Side-chain changes in a nanobody against endoribonuclease YoeB

The target was endoribonuclease YoeB from Selenomonas: MKVDNIVFTPESKSDLEYWRSIQAWKTMDRIKALIQDTVQNGYGGIGKPEPLKEKRFQGSWSKRINKEHRLIFRIRNNTLEIVSCRTHYGR

The starting nanobody, numbered sequentially along its chain, was: QVQLVESGGGSVQAGGSLRLSCAASGSIFSINAMGWFRQAPGKEREGVAALPTALDFTYYANSVKGRFTVSLDNAKNTVYLQMNSLKPEDTALYYCAAAYLWRVGGFLARDVNYWGQGTQVTVSA

Predicted starting complex, target first:
């Protein structure tokens, strides 16, 4: 319900380093806006929030960064976990 | 094991500026927040400024907003505190801090997992 803490998984940190390395500042700003909105609105809000069906993402939701990429996150025990913020094809 | 090493402290006249640095080393991949605390003589250690290590969401204590800027150089694993328009009330021992979780809207001593040894900042009238 309420978000008190934020944590980033190793995958999401790697995704952010990728965006930073190619100077994708608009993408970084969008990710930041989605996270700020999620702190306020949880599974609602901007970015067309949708629950994910895949087993490895059980309990996770997505919000759209752009046409190609999504922010994948979950909220547990008042902690927002940022799981991924770059779509990884061929994993 | 995370080690934090501060530098950049010193003496300055009121209105002056200082920049503190804190280099992190060791098992830093689990750290999600870094920032600064300060402790004046006879007072409890208080959070000054912090940000998560992945993005530049910033937290500032009300007493330093608009004067201090916290930032992180991800390539060097170094957090900085740029302190402008310094006041005698800013005189304190400044500690670098690292935490496993980033707290929304605050940076509390009880959340800190690793501390630096501290660097003294003295602001004369």
């Amino acid at each position: 319900m309420k978000v008190d803490n934020i944590v980033f998984t190793p995958e999401s940190k790697s995704d952010l380093e990728y965006w930073r390395s190619i100077q994708a500042w608009k993408t970084m700003d969008r990710i930041k806006a989605l996270i700020q909105d999620t702190v306020q609105n949880g599974y609602g809000g901007i970015g067309k929030p949708e629950p994910l069906k895949e087993k490895r993402f059980q309990g996770s939701w997505s919000k759209r960064i752009n046409k190609e990429h999504r922010l994948i996150f979950r909220i547990r025990n008042n902690t927002l976990e940022i799981v991924s913020c770059r779509t990884h094809y061929g994993r | 094991q995370v080690q934090l090493v501060e530098s950049g402290g010193g003496s300055v006249q009121a209105g002056g500026s200082l920049r503190l640095s804190c280099a992190a080393s060791g098992s830093i991949f689990s750290i999600n927040a870094m920032g600064w605390f300060r402790q004046a003589p006879g007072k409890e250690r208080e959070g000054v400024a912090a940000l998560p290590t992945a993005l530049d969401f910033t937290y500032y204590a009300n007493s330093v907003k608009g004067r201090f800027t916290v930032s992180l150089d991800n390539a060097k694993n170094t957090v900085y505190l740029q302190m402008n328009s310094l006041k005698p009330e800013d005189t304190a021992l400044y500690y670098c801090a690292a935490a496993y979780l980033w707290r929304v809207g605050g940076f509390l001593a009880r959340d800190v997992n690793y501390w630096g040894q501290g660097t003294q900042v003295t602001v004369s009238a």

All structures and all effects on binding described here were computed, not measured.

The first design combined I28T, A54F, L101Q and W102F, and scored about level with the starting nanobody. In CDR2, Phe54 lay against target Lys13 and Leu16, whereas alanine had met target Phe8. In CDR3, Gln101 kept leucine's contacts and added a hydrogen bond to target Asn5, while Phe102 held target Ile6 much as tryptophan had. Binder position 28 had no lasting contact either way. Elsewhere, binder Phe57 reached target Ile6, but binder Asp56 lost its salt bridge to target Lys32. Gains and losses may have cancelled, and the changes were not kept.

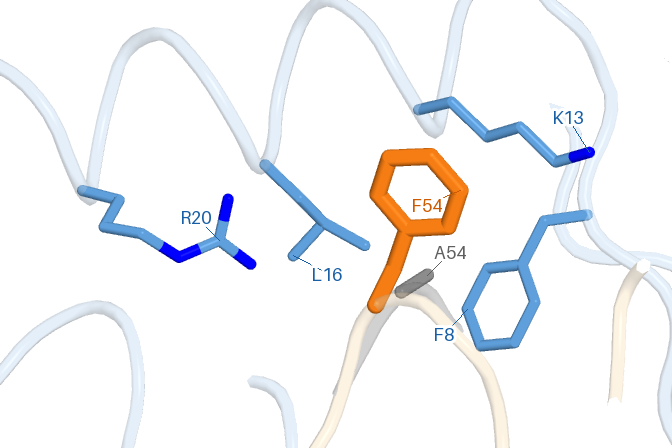
A54F is shown near target Phe8, Lys13, Leu16 and Arg20, with the old side chain gray, the new one orange and target residues blue. In every panel, a dashed line is a polar contact in that particular model; some don't hold up in repeat predictions, and the text doesn't count them.

Y100H, made alone on the starting nanobody, left predicted binding about the same. Both rings only grazed target Val7, so this CDR3 position probably had little to gain or lose. Binder Asn32 lost its hydrogen bond to target Lys13 at no evident cost, and the start remained the best design so far.

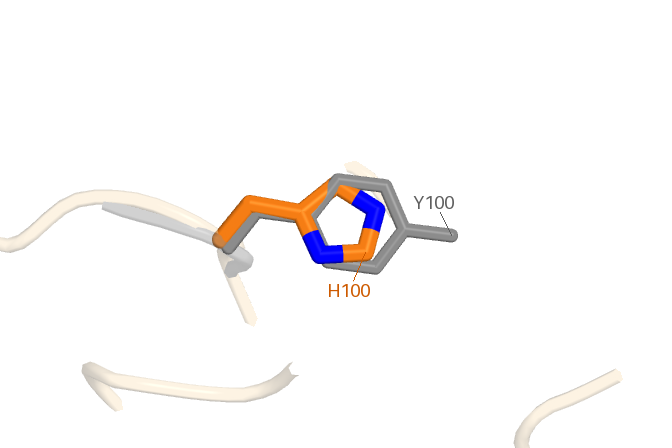
Y100H is shown with no target residue near enough to draw.

Together, I31L, L55G, F57L and Y100E were predicted to weaken binding greatly. The nanobody could no longer be placed reliably on the target. Binder Leu55 had rested against target Phe8 and Leu16, and binder Phe57 against target Lys32, Ile35 and Gln36. Removing one side chain and shrinking the other plausibly stripped hydrophobic surface from CDR2, though the other two changes may have contributed.

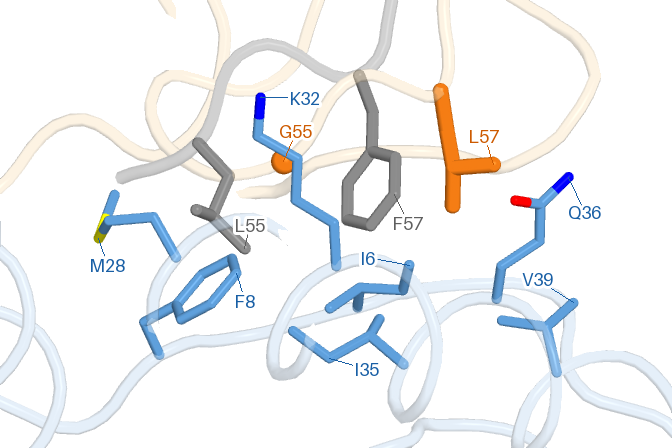
F57L and L55G are shown with target Ile6, Phe8, Lys32, Ile35 and Gln36 among the surrounding residues.

A design carrying N32E, W102H, R103T and V104R scored far below the start. It gave no dependable model of the complex. Binder Trp102 and Val104 had paired their backbones with target Ile6 and Asp4, and the valine side chain had nestled among target Asp4, Ile6 and Val39. A long, charged arginine may fit poorly there, but its effect was not isolated.

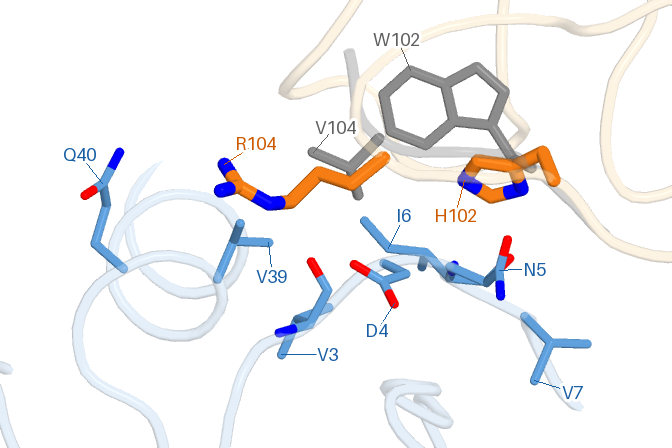
V104R and W102H are overlaid on the earlier design's pose, near target Asp4, Asn5, Ile6 and Val39.

With I31F, N32I, D56E and R103G, predicted binding fell steeply. The binding arrangement became uncertain, leaving only the old contacts as clues. In CDR1, Asn32 had formed hydrogen bonds to target Lys13 and the backbone of target Phe8, which an isoleucine side chain cannot do. That was one possible cause among four changes.

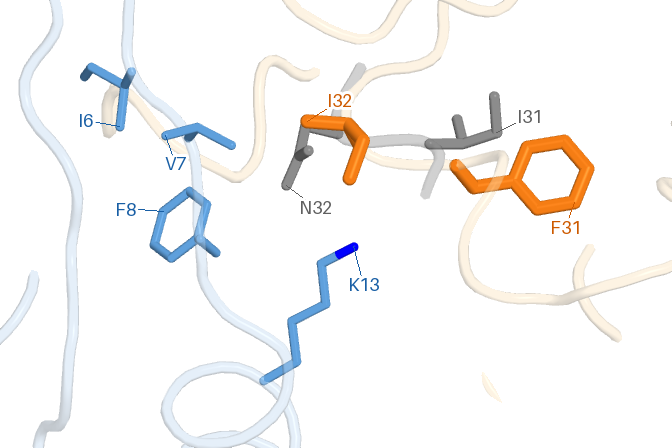
N32I and I31F are overlaid on the earlier design's pose, beside target Ile6, Val7, Phe8 and Lys13.

The combination of I28T, N32D, A54S and Y100H scored above the start. Binder Asp32 kept the hydrogen bond to the backbone of target Phe8, also pressed against that residue, and turned the hydrogen bond with target Lys13 into a salt bridge. Binder Ser54 preserved alanine's contact with target Phe8 and its backbone hydrogen bond to target Arg20. Binder Thr28 and His100 stayed peripheral, and binder Leu101 lost its contact with target Val7. Aspartate offers the lysine a negative charge in nearly the shape of asparagine, an attractive explanation, although N32D was never tested alone. All four changes were carried forward as the best design so far.

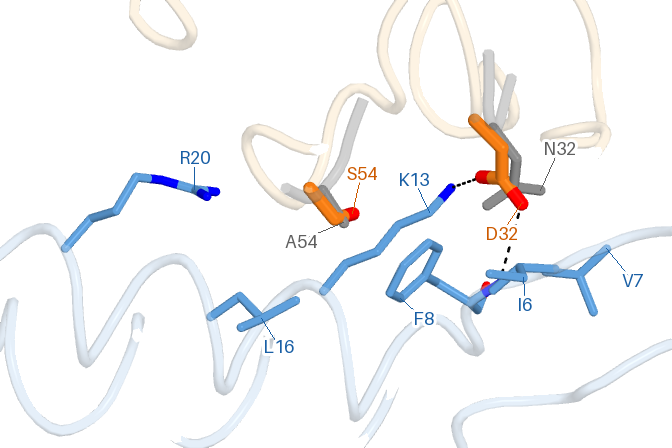
A54S and N32D are shown with target residues including Phe8, Lys13, Leu16 and Arg20.

On that new background, L101Y was predicted to weaken binding. Leucine had lain against target Asn5, whereas tyrosine met target Val7 instead. The result suggested that Asn5 was the more useful partner on this target strand, and leucine stayed.

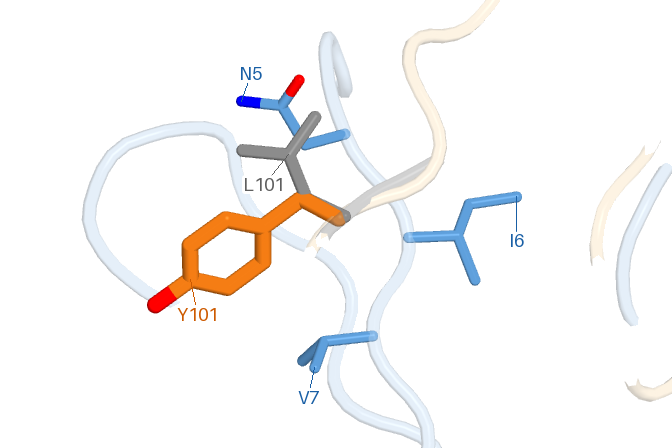
L101Y is shown beside target Asn5, Ile6 and Val7.

The single change T53Y scored far below the best design so far. This CDR2 threonine had only brushed target Arg20, yet with tyrosine no trustworthy complex emerged. Losing so light a contact hardly explains the result. Perhaps the large ring crowded the interface or disturbed the loop.

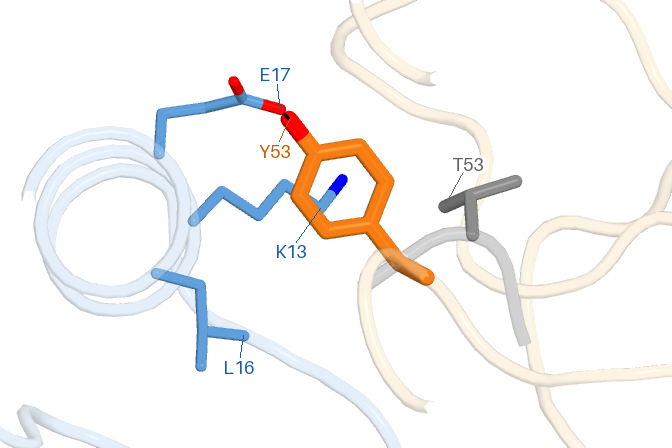
T53Y is shown near target Lys13, Leu16 and Glu17.

Weaker binding was predicted for P52L, D56N, L101F and V104A together. Binder Leu52 made firmer contact with target Phe8 than proline had, and binder Phe101 stayed against target Asn5. However, neutral Asn56 gave up the binder's salt bridge to target Lys32. Binder Ala104 retained its backbone hydrogen bond to target Asp4 but lost valine's packing with target Asp4, Ile6 and Val39. Either loss could have outweighed any gain, and the set was dropped.

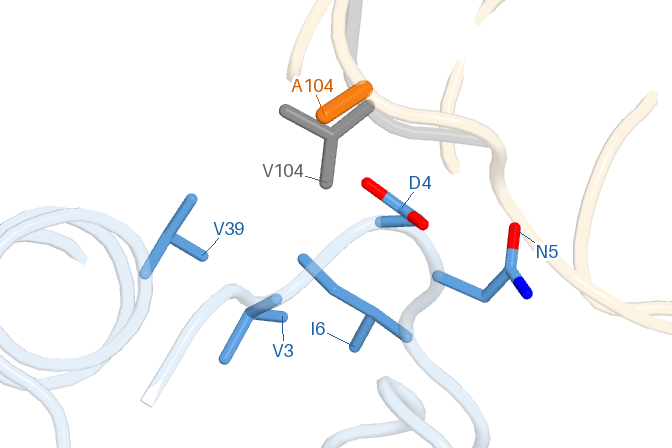
V104A is shown with target Val3, Asp4, Asn5, Ile6 and Val39.

F57Y added just a hydroxyl and was predicted to weaken binding sharply. Tyrosine still lay against target Lys32 and Gln36 and gained a hydrogen bond to the latter's backbone, but it lost target Ile35. Meanwhile, binder Leu55 shifted from target Leu16 to Ile35. Accommodating the polar tip apparently rearranged the hydrophobic packing of CDR2, at a cost the new hydrogen bond did not repay.

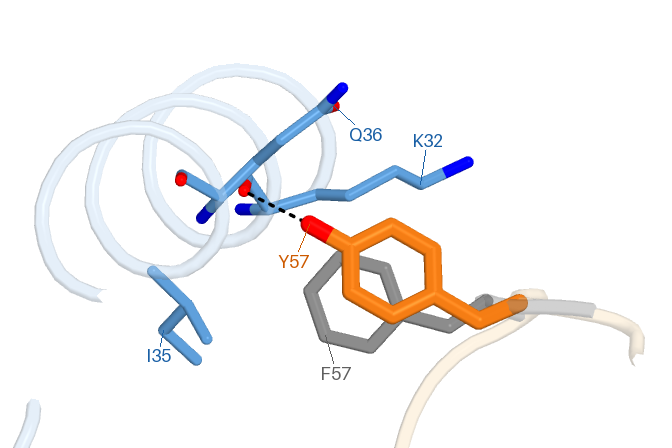
F57Y is shown against target Lys32, Ile35 and Gln36.

S54D put the design far below the best design so far. Serine had sat against target Phe8, and the aspartate variant could not be positioned with confidence. An acid might seem a good partner for nearby target Arg20, but the existing bond to that arginine came from the binder's backbone. The side chain may instead have carried its charge into nonpolar surroundings.

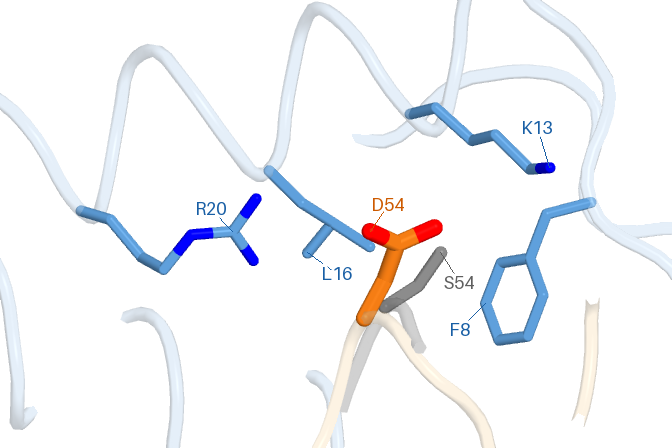
S54D is shown among target Phe8, Lys13, Leu16 and Arg20.

For L101I, the prediction was a large loss of binding. Isoleucine gave up leucine's contact with target Asn5 and only skimmed target Val7. A new backbone hydrogen bond from binder Asp56 to target Lys32 did not compensate. The two side chains are isomers, but isoleucine branches closer to the backbone, which may have kept it from reaching the same spot.

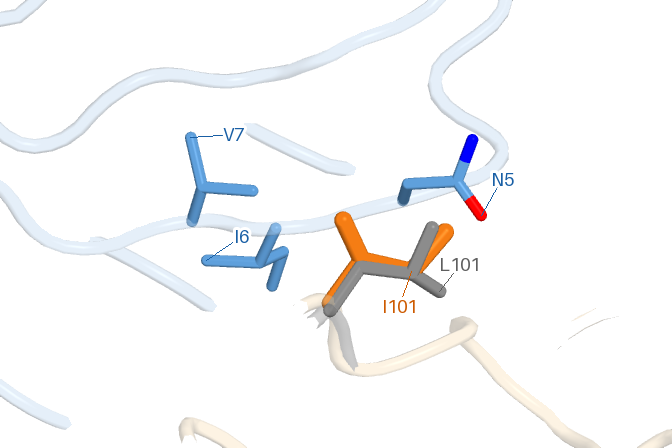
L101I is shown next to target Asn5, Ile6 and Val7.

D56E scored below the best design so far. Although the negative charge was preserved, the salt bridge to target Lys32 gave way to a backbone hydrogen bond. Glutamate's extra methylene probably put the carboxylate out of position, so matching charges alone was not enough.

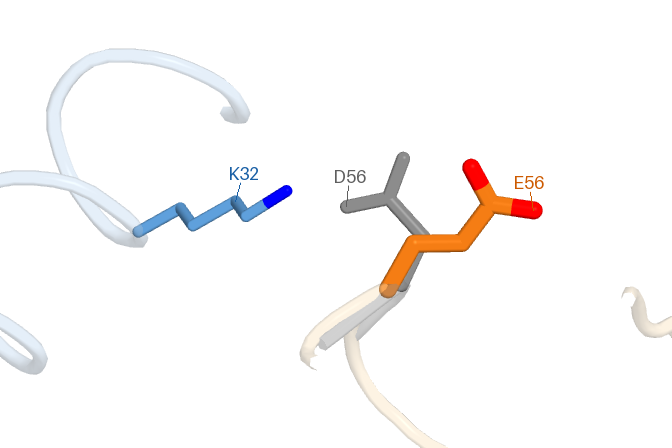
D56E is shown with target Lys32.

L101F on its own was predicted to strengthen binding. Like leucine, phenylalanine rested against target Asn5, the contact that tyrosine and isoleucine had both lost. Its flat ring may have covered that residue better, though the contacts alone did not distinguish it from leucine. The same change had appeared in an earlier, lower-scoring combination, where its companions evidently masked the benefit. Phe101 joined the best design so far.

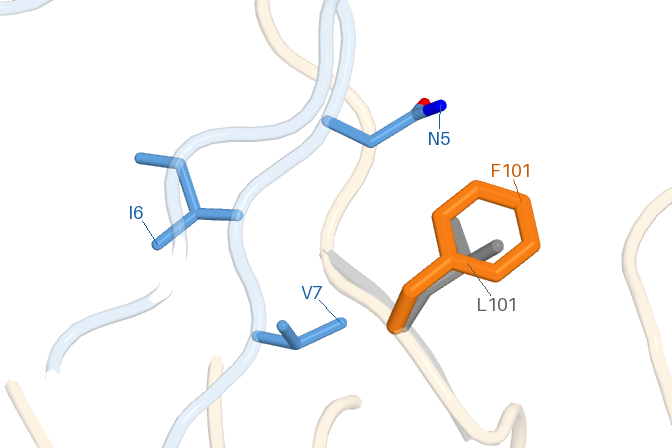
L101F is shown alongside target Asn5, Ile6 and Val7.

With binder Phe101 in place, D56S scored far lower. The short, neutral serine made only glancing contact with target Lys32, where aspartate had formed a salt bridge. Taken with the glutamate result, this suggested that both charge and length mattered, and aspartate was retained.

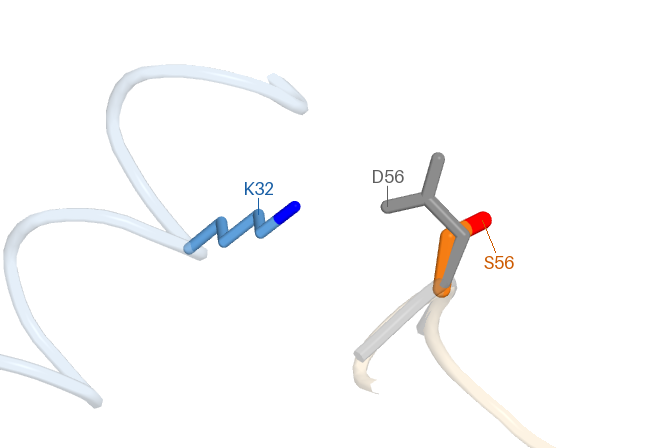
D56S is shown near target Lys32.

Making T53I, S54Y, F57L and R103Y at once was predicted to weaken binding severely. No reliable arrangement of the complex remained. In the binder, Ser54 against target Phe8 became much bulkier, while position 57 lost the ring that had covered target Lys32, Ile35 and Gln36. Binder Thr53 and Arg103 had made only light contacts, but none of the four changes could be singled out or excluded.

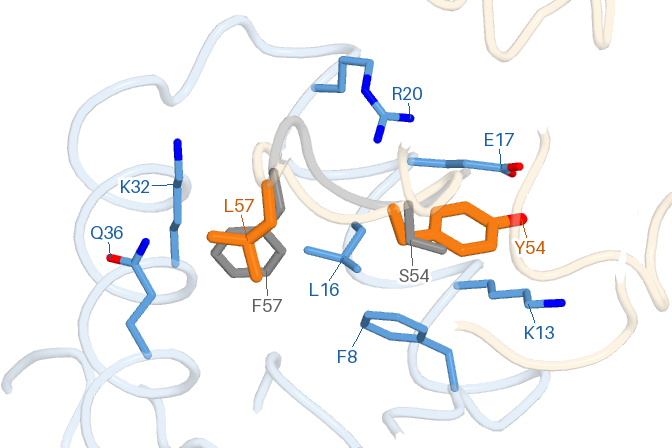
S54Y and F57L are overlaid on the earlier design's pose, with target residues including Phe8, Leu16, Arg20, Lys32 and Gln36.

P52A scored above the best design so far and was kept. Neither proline nor alanine held a lasting target contact in this comparison, but binder Asp56 added a backbone hydrogen bond and close packing to its salt bridge with target Lys32. Proline restricts the backbone, so replacing it may have let CDR2 settle closer to that target helix.

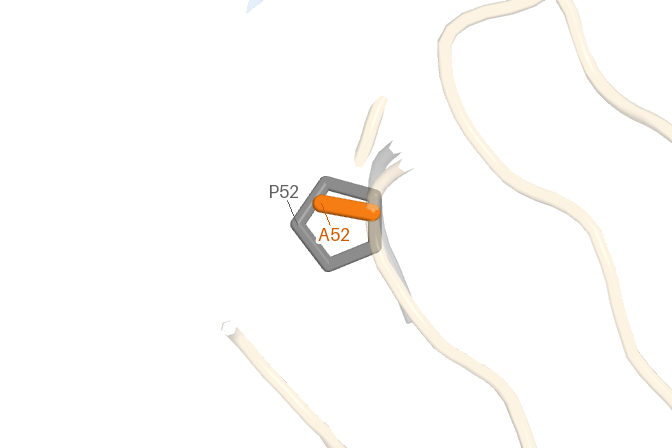
P52A is shown with no target residue close enough to appear.

The best design overall carried I28T, N32D, P52A, A54S, Y100H and L101F. It scored far above the start, and its interface was predicted with confidence. Its sequence was: QVQLVESGGGSVQAGGSLRLSCAASGSTFSIDAMGWFRQAPGKEREGVAALATSLDFTYYANSVKGRFTVSLDNAKNTVYLQMNSLKPEDTALYYCAAAHFWRVGGFLARDVNYWGQGTQVTVSA

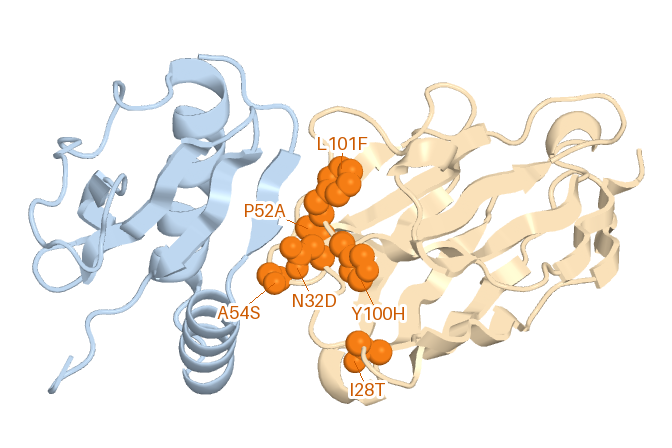
The whole final complex is shown with the target pale blue, the binder pale orange and the side chains that differ from the start as orange spheres.

For this target, the predictions favored two short acidic side chains on the binder: Asp32 facing target Lys13 and Asp56 facing target Lys32. Single changes supported Asp56, although one combination lost its salt bridge without a net penalty, while Asp32 was supported only as part of a group. Between those lysines, the models favored nonpolar binder residues, with Leu55 against target Phe8 and Leu16, and Phe57 against target Ile35 and its neighbors. In CDR3 they favored Phe101 over target Asn5, and kept the backbone pairing of binder Trp102 and Val104 with target Ile6 and Asp4, with the valine also reaching target Val39. Alanine was preferred to proline at binder position 52. On the binder, the predictions argued against tyrosine at 53, 57 or 101, isoleucine at 101, aspartate at 54, and lengthening or neutralizing Asp56.